# A nanobody on the helix-and-loop face of a DUF433 domain protein

## The covered surface

The nanobody covers a compact patch where two kinds of surface meet: helix residues, several of them acidic or able to hydrogen-bond, and neighboring loops that add greasy contacts and one positive charge. The target is a bacterial DUF433 domain-containing protein, and the sequence here may be one domain of it. Everything below, structures and binding effects alike, was computed rather than measured, and any of it may be mistaken.

Target sequence: MVIPEELKEVLAAQPEIISGAVRFKGTRVPVQALLDTLGHGLPVSDFLEGFPDVTAEQALAVVQWQQNVARQTFGLELVA

Starting nanobody: QVQLVESGGGLVQAGGSLRLSCAASGSISDFFKVGWYRQAPGKERELVAAILIRRGKTYYADSVKGRFTISRDNAKNTVYLQMNSLKPEDTAVYYCAALRRGTGDSYWGQGTQVTVSS

This is the structural model for those sequences.
Amino acid sequence: MVIPEELKEVLAAQPEIISGAVRFKGTRVPVQALLDTLGHGLPVSDFLEGFPDVTAEQALAVVQWQQNVARQTFGLELVA
Amino acid sequence: QVQLVESGGGLVQAGGSLRLSCAASGSISDFFKVGWYRQAPGKERELVAAILIRRGKTYYADSVKGRFTISRDNAKNTVYLQMNSLKPEDTAVYYCAALRRGTGDSYWGQGTQVTVSS
């Protein structure tokens, strides 16, 4: 399992924790919980309400990384 | 440990209806989300519907929109899947799964068979 360099300060994976699932560092909350919430069309704020041990900074880092990858894939510039 | 038990499956003719129940051994208010998944023979497990327990917001796969309705009854600690206008393609084992608030622990039921005959 490879955690992007940009996310190594906010995510972790260890074999003994949730069978090595990628989780928010310092919690047992898998990153999939955020991704599934967003994939169902629900805002980050709904996720954060349900998982208070995850900080907004951690969740938004994942969201920002997703946005950056998508922009780079499409050859798009950053929006101010 | 929370246990989830599905019920309500069975054999039904195409066009018929079934209501599946997912009964939790504890309070469902402790869950962030409950979803129904299905797996047909030779296919991957797919999400059918989900509900955020606190907010009541719902999600449906395109293949079931307009035919299936997910709901919850907090007093009975149960989540339902009402399946109308059933098609042979809906034949599968249906599982409920829950994601616990705070910890993100997940729980799965053992499944209930739904068979839709033509």
């Amino acid at each position: 399992m490879v955690i992007p360099e940009e996310l190594k300060e906010v995510l972790a994976a260890q074999p003994e924790i949730i069978s090595g699932a990628v989780r928010f560092k310092g919690t047992r909350v898998p990153v999939q919980a955020l991704l599934d919430t967003l994939g169902h069309g629900l805002p980050v704020s709904d996720f954060l309400e349900g998982f208070p041990d995850v900080t907004a900074e951690q969740a938004l880092a994942v969201v920002q990384w997703q946005q950056n990858v998508a922009r780079q894939t499409f050859g798009l510039e950053l929006v101010a | 440990q929370v246990q989830l038990v599905e019920s309500g499956g069975g054999l039904v003719q195409a066009g018929g209806s079934l209501r599946l129940s997912c009964a939790a051994s504890g309070s469902i208010s402790d869950f962030f989300k409950v979803g129904w998944y299905r797996q047909a023979p030779g296919k991957e497990r797919e999400l059918v519907a989900a509900i955020l327990i606190r907010r009541g917001k719902t999600y449906y796969a395109d293949s079931v929109k307009g035919r299936f309705t997910i709901s919850r009854d907090n007093a009975k600690n149960t989540v339902y899947l009402q399946m109308n206008s059933l098609k042979p393609e809906d034949t599968a084992v249906y599982y409920c799964a829950a994601l616990r608030r705070g910890t993100g622990d997940s729980y799965w039921g053992q499944g209930t068979q739904v068979t839709v005959s033509s």

Residues are numbered sequentially along each chain. On the target, the helices contribute Asp36, Thr37, His40, Ser45, Asp46, Phe47, Glu49 and Gly50, and the loops contribute Arg28, Val29, Pro30, Leu42 and Phe51.

In the starting model, the binder's Phe32 (CDR1) sat against the target's Asp46, Phe47, Gly50 and Phe51. From CDR2, Arg54 paired with Glu49 and Arg55 with Asp46, while Lys57 paired with Asp46 and touched Leu42. Leu52 also met Leu42, and Tyr59 lay on His40 beside the framework residue Leu47. In CDR3, Leu99 touched Ala33 and Phe51, Arg101 bound Glu49, Gly102 made a backbone-to-backbone hydrogen bond with Gly50, and Asp105 paired with Arg28.

## Three loops against one patch

Round 1 combined Phe32 to Ile in CDR1, Ala50 to Leu and Tyr59 to Thr in CDR2, and Gly102 to Phe in CDR3. Together they were expected to hurt binding badly, and the starting design stayed in place. Phe32, Tyr59 and Gly102 all had contacts to lose, whereas Ala50 had no steady one. The model found no dependable placement for the variant, so there are no new contacts to compare and no way to say which edit did the damage.

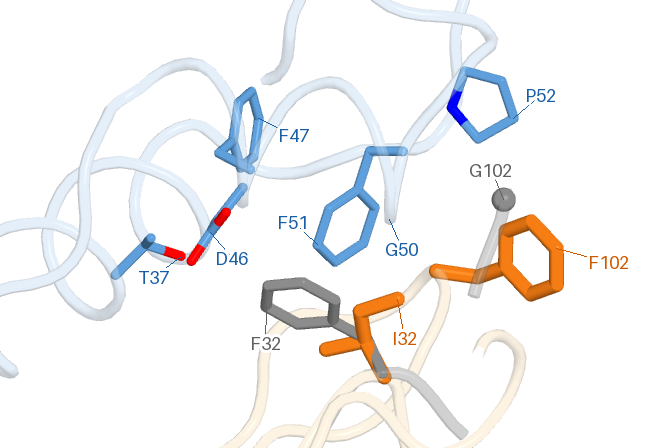
Close-up of Phe32 to Ile and Gly102 to Phe, with the old side chains in gray, the new ones in orange and target residues including Asp46, Phe47, Gly50 and Phe51 in blue. Only one of the repeated predictions is pictured each time, with dashes for its possible hydrogen bonds; the discussion ignores those that don't recur across predictions.

Round 2 went back to the starting design and changed Tyr59 to Lys, Gly102 to Thr, Thr103 to Phe and Gly104 to Ser. This set, too, was expected to hurt binding badly and was dropped. Tyr59 had rested on the target's His40 and Gly102 had held Gly50 through its backbone; Thr103 and Gly104 had only grazed the Pro30 and Phe51 region. With no reliable docked arrangement for the variant, the blame can't be divided among the edits.

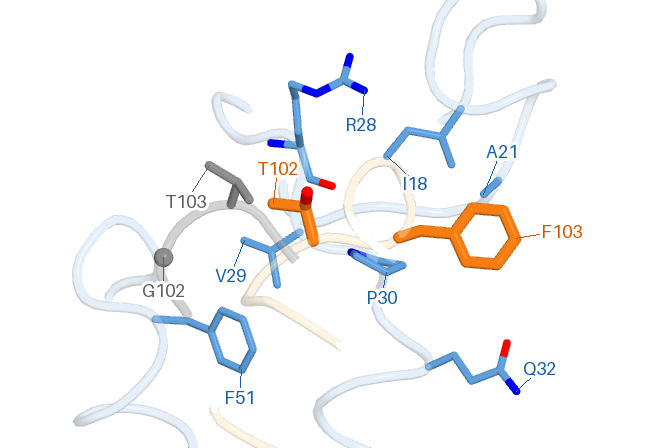
Close-up of Thr103 to Phe and Gly102 to Thr, with the variant laid onto the earlier design's pose, near the target's Arg28, Val29, Pro30 and Phe51.

Round 3 made one edit, Tyr59 to Ala in CDR2. It was expected to help, so Ala59 was carried forward. The tyrosine had lain on the target's His40; the much smaller alanine still touched it, and the binder's Lys33 now reached the same histidine. Perhaps the smaller side chain left room for Lys33.

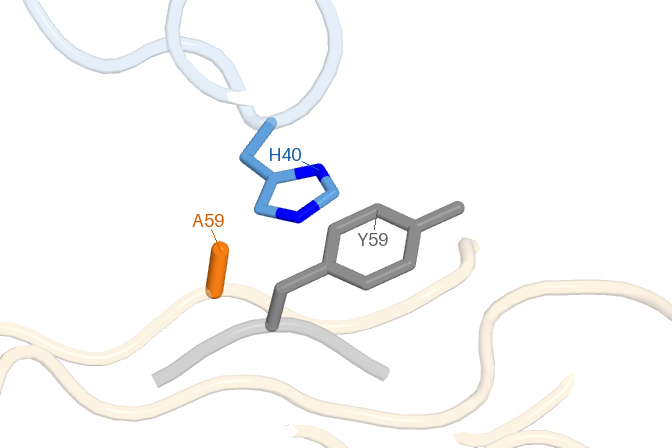
Close-up of Tyr59 to Ala beside the target's His40.

## The CDR1 aromatic and the CDR3 contacts

Round 4 changed Phe32 to Leu in the working design. The edit was expected to hurt binding badly, and Phe32 was kept. By this point the phenylalanine touched the target's Thr37 as well as Asp46, Phe47, Gly50 and Phe51. Leucine is greasy too, but it has no aromatic ring, which may be what this site misses. The model could not place the variant with any certainty.

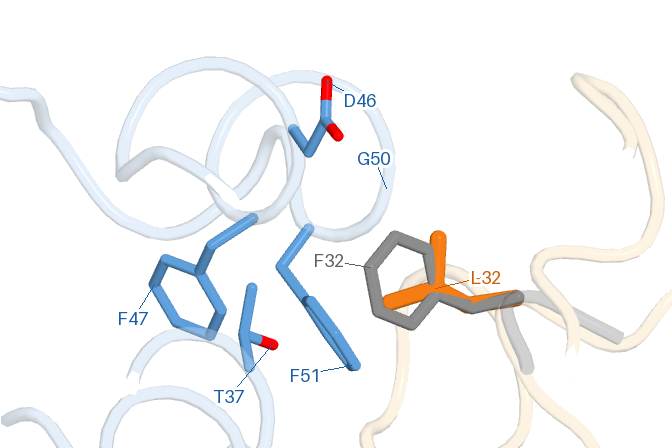
Close-up of Phe32 to Leu among the target's Thr37, Asp46, Phe47, Gly50 and Phe51.

Round 5 turned to CDR3, with Arg101 to Tyr. Binding was expected to suffer, though not collapse, and the arginine stayed. Arg101 had formed a salt bridge with the target's Glu49 and a side-chain hydrogen bond to that residue's backbone. Tyr101 lay against Gly50 instead. The binder's Arg55 picked up a salt bridge with Glu49, but this evidently didn't make up the difference. The likely cost is the positive charge at position 101, which tyrosine lacks.

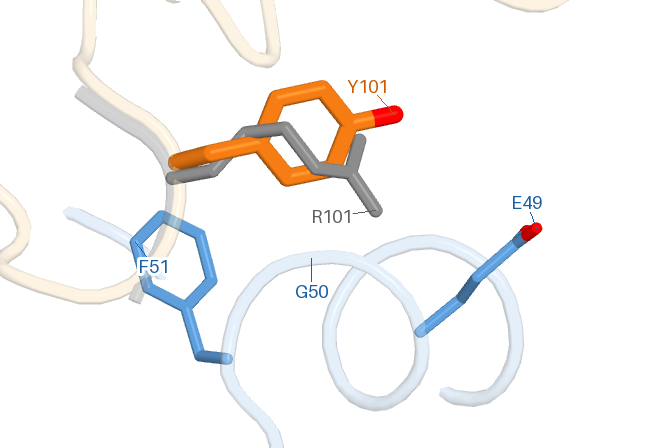
Close-up of Arg101 to Tyr near the target's Glu49, Gly50 and Phe51.

Round 6 tested Phe32 to Ile by itself. It was expected to hurt binding badly, and the working design didn't change. The phenylalanine's contacts were the same as in round 4, and again no trustworthy arrangement replaced them. Isoleucine, like leucine, is greasy without being aromatic. Since this edit alone gave a large predicted loss, it could account for much of round 1, though that doesn't clear the other edits made there.

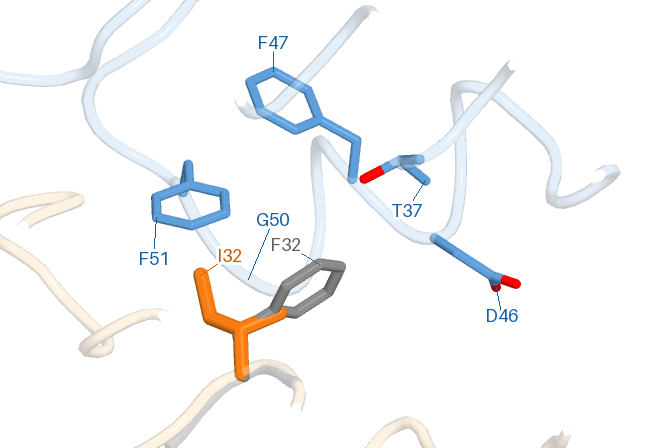
Close-up of Phe32 to Ile, with the variant laid onto the earlier design's pose, by the target's Thr37, Asp46, Phe47, Gly50 and Phe51.

Round 7 replaced Leu99 with Lys in CDR3. The change was expected to hurt, so Leu99 remained. The leucine had touched the target's Ala33 and Phe51. The lysine kept Phe51, lost Ala33 and gained a salt bridge with Asp36. A new charge pair would normally look attractive, but placing a charge where a greasy side chain had sat may have cost more than the pair returned.

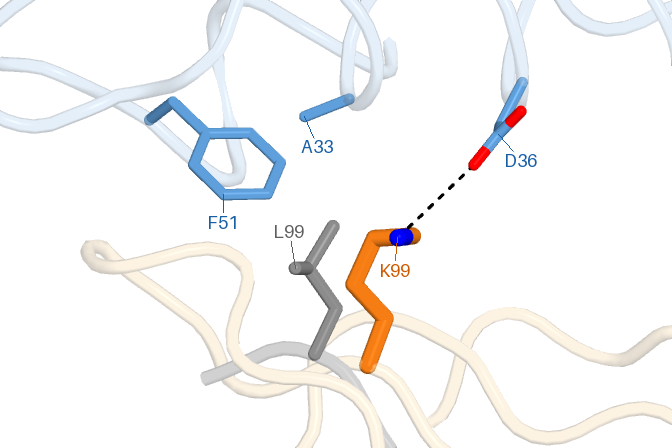
Close-up of Leu99 to Lys near the target's Ala33, Asp36 and Phe51.

Round 8 returned to Arg101, this time changing it to Thr. A large predicted loss followed, and the edit was rejected. The arginine's salt bridge and hydrogen bond to Glu49 were again what stood to be lost. Threonine is short and uncharged, so it can't form that salt bridge, and the model gave no firm docking for the variant.

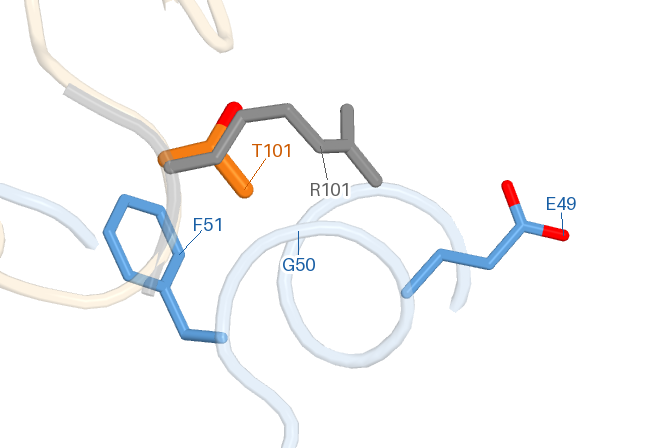
Close-up of Arg101 to Thr near the target's Glu49, Gly50 and Phe51.

## The CDR2 face over His40, Leu42 and Asp46

Round 9 changed Leu52 to Ile. This was expected to help, and Ile52 joined Ala59 in the working design. Leu52 had touched the target's Leu42 and Asp46; Ile52 touched His40 and Leu42. Around it, Lys33 exchanged its contact with His40 for a salt bridge with Asp36, Arg55 reached Leu42, and Lys57 met His40. Phe32 let go of Asp46, and Leu47 of His40. Leucine and isoleucine are so alike in size and polarity that these mixed shifts don't clearly explain the gain.

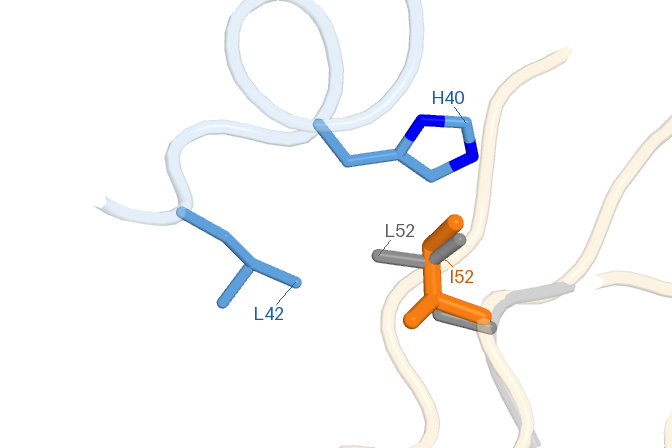
Close-up of Leu52 to Ile, with the old binder laid onto the new pose, beside the target's His40 and Leu42.

Round 10 changed Arg54 to Trp. It was expected to hurt binding badly and went no further. Arg54 had paired with the target's Glu49. Tryptophan is bulky and uncharged, so it can't keep that salt bridge and may also fit poorly. The variant had no dependable pose to show which mattered more.

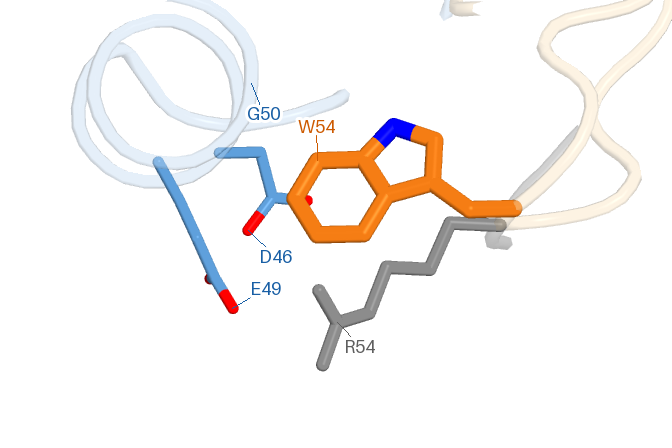
Close-up of Arg54 to Trp near the target's Asp46, Glu49 and Gly50.

Round 11 joined Arg54 to Lys with three CDR3 edits: Leu99 to Thr, Arg101 to Asn and Gly102 to Tyr. The combination was expected to hurt binding badly, leaving the working design as it was. Before the edits, Arg54 paired with Glu49, Leu99 touched Pro30 and Phe51, and Gly102 kept its backbone hydrogen bond with Gly50. Arg101 made only slight contact in this version of the model. Lysine would have preserved the charge at position 54, but the other changes came with it, so the result says little about that swap.

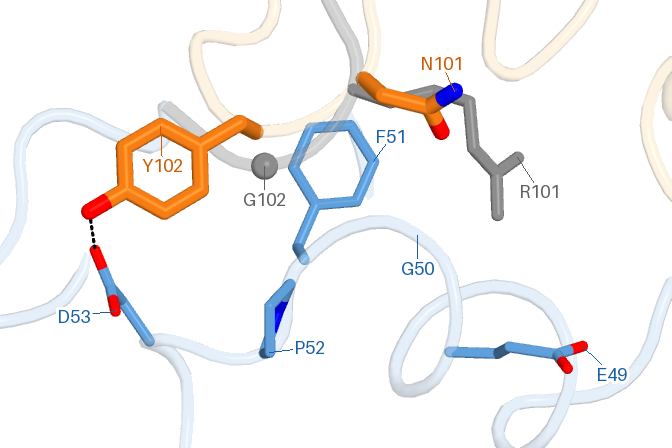
Close-up of Gly102 to Tyr and Arg101 to Asn near target residues including Glu49, Gly50 and Phe51.

Round 12 changed Ile52 to Thr. Binding was expected to be hurt, and Ile52 stayed. The binder shifted on the target: Thr52 kept Leu42, swapped His40 for Asp46 and formed a hydrogen bond with that aspartate. Phe32 regained Asp46 and Leu47 regained His40, while Lys33 lost its salt bridge with Asp36. Threonine is less greasy than isoleucine, which may matter against Leu42, but the contacts alone don't settle it.

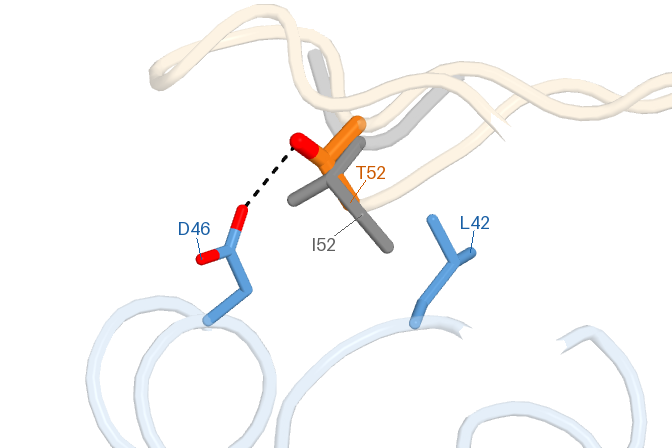
Close-up of Ile52 to Thr, with the old binder laid onto the new pose, beside the target's Leu42 and Asp46.

Round 13 changed Lys57 to His. The edit was expected to help, so His57 was carried forward with Ala59 and Ile52. Lys57 had been resting on the target's His40 and Leu42, no longer paired with Asp46 as it was at the start. His57 lay against Asp46 and hydrogen-bonded to it. Phe32 and Ile52 also touched Asp46 now, and Leu47 returned to His40, although Lys33 gave up its salt bridge with Asp36. A polar partner for Asp46 is a plausible reason for the gain.

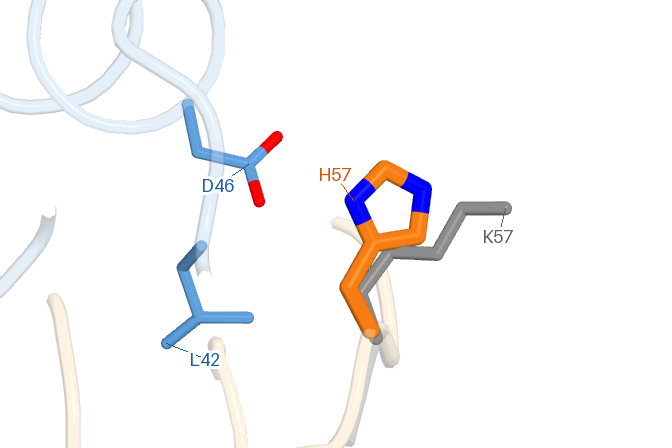
Close-up of Lys57 to His, with the old binder laid onto the new pose, near the target's Leu42 and Asp46.

## The CDR3 tip and the CDR1 site

Round 14 combined His57 to Leu with Leu99 to Glu, Gly102 to Ala and Gly104 to Pro. The set was expected to hurt binding badly, and none of it was kept. Leucine can't replace the hydrogen bond from His57 to the target's Asp46. Leu99's contacts with Ala33 and Phe51 and Gly102's backbone bond to Gly50 were also at stake, while Gly104 had merely brushed Phe51. No stable docking emerged, and the edits can't be separated.

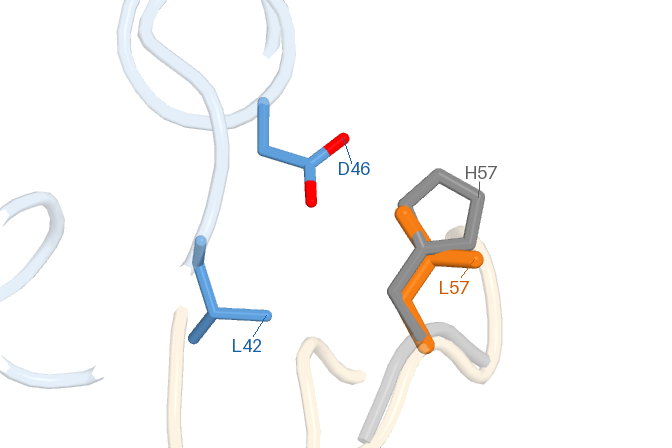
Close-up of His57 to Leu, with the variant laid onto the earlier design's pose, near the target's Leu42 and Asp46.

Round 15 tried Gly104 to Gln alone. It was expected to hurt, and the glycine stayed. Gly104 had little contact with the target, whereas Gln104 lay against Ile18 and Pro30. More contact came with a worse prediction, and the contacts don't explain why.

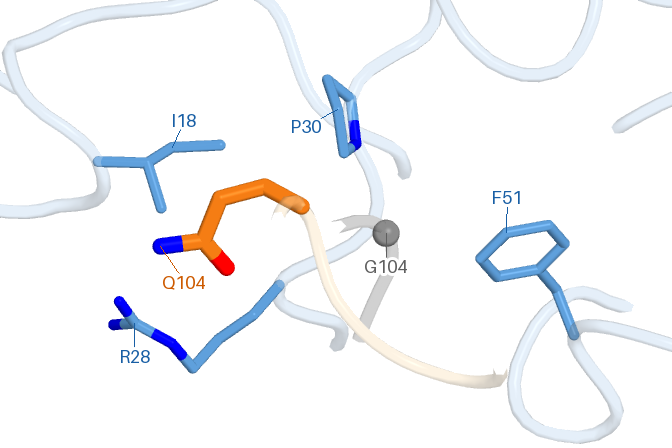
Close-up of Gly104 to Gln near the target's Ile18, Arg28, Pro30 and Phe51.

Round 16 put a charge into CDR1 with Phe32 to Glu. This was expected to hurt binding badly, so Phe32 stayed. The phenylalanine was again touching Thr37, Asp46, Phe47, Gly50 and Phe51. Glutamate has no ring, and its negative charge would probably be unwelcome near Asp46. The model had no clear placement to offer.

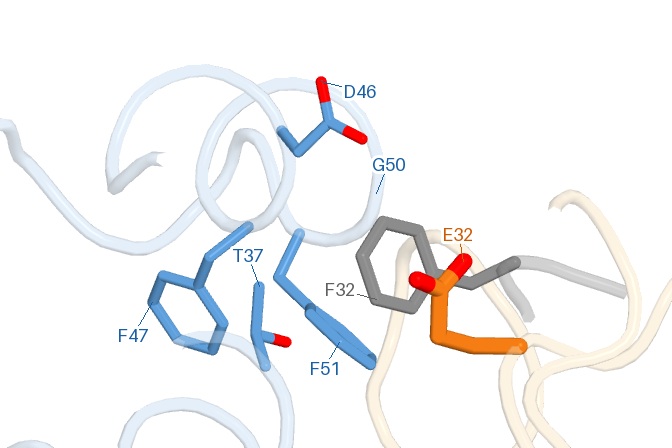
Close-up of Phe32 to Glu among the target's Thr37, Asp46, Phe47, Gly50 and Phe51.

Round 17 changed Phe32 to Ser. Once more a large loss was predicted, and the working design held. Serine is small and polar, so it could not be expected to fill the phenylalanine's place against the same target residues. Nor did the variant settle into a convincing pose.

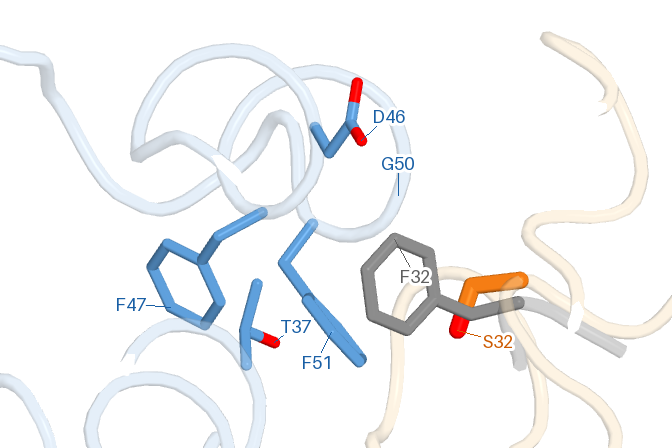
Close-up of Phe32 to Ser among the target's Thr37, Asp46, Phe47, Gly50 and Phe51.

Round 18 brought together Phe31 to Leu and Phe32 to Tyr in CDR1, and Leu99 to Val and Thr103 to Val in CDR3. The group was expected to help, and all four edits were adopted. Tyr32 kept the phenylalanine's contacts with Asp46, Phe47, Gly50 and Phe51, and added hydrogen bonds to Thr37 and to the backbone of Phe47. Val99 only skimmed Phe51, position 103 still made slight contact, and position 31 had no steady contact before or after. Lys33 and Ala59 gained His40, while Arg54 lost its salt bridge with Glu49. Tyr32 offers the clearest likely reason, an aromatic ring with added polarity, but the edits were not tested apart.

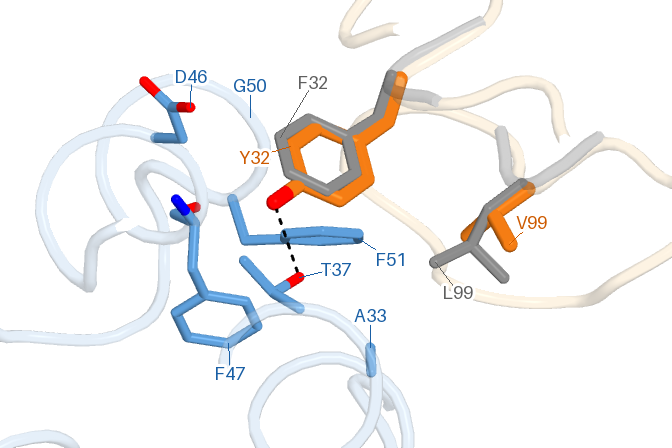
Close-up of Phe32 to Tyr and Leu99 to Val near target residues including Thr37, Asp46, Phe47 and Phe51.

The design from round 18 was the best overall, with a large predicted improvement over the start. It carries Leu31, Tyr32, Ile52, His57, Ala59, Val99 and Val103.

Final nanobody: QVQLVESGGGLVQAGGSLRLSCAASGSISDLYKVGWYRQAPGKERELVAAIIIRRGHTAYADSVKGRFTISRDNAKNTVYLQMNSLKPEDTAVYYCAAVRRGVGDSYWGQGTQVTVSS

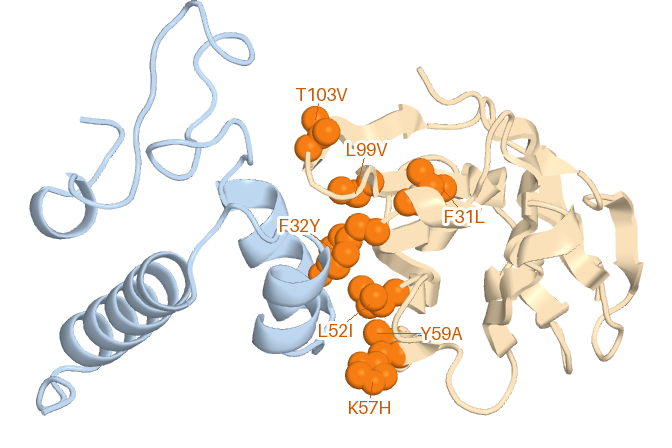
The whole final complex, with the target in pale blue, the binder in pale orange and the side chains that differ from the start shown as orange spheres.

## What this target wants from a binder

The predictions most consistently favor an aromatic side chain at binder position 32, set against the target's Asp46, Phe47, Gly50 and Phe51. Leu, Ile, Glu and Ser were each expected to fail there on their own, while Tyr arrived within a successful group.

Position 101 favors arginine, whose positive charge suits Glu49; neutral Tyr and Thr were both predicted to be worse. Arg55 was never edited, but in the final model it pairs with Asp46. At position 54, Trp looks like a poor choice, yet the arginine's salt bridge there seems dispensable, since the final design lacks it.

Along CDR2, the predictions favor a greasy Ile at 52, a His at 57 that can hydrogen-bond to Asp46, and a small Ala at 59 beside His40. At position 99, a greasy residue looks safer than Lys, although Val was tested only in company.

Keeping Gly102 is prudent because its backbone bonds to Gly50, but every replacement came with other edits, so the case is unproven. Gly104 is also best left alone, as Gln was expected to hurt. The broader caution is that an extra contact or salt bridge didn't guarantee a better prediction: Lys99, Thr52 and Gln104 all gained something and still lost ground.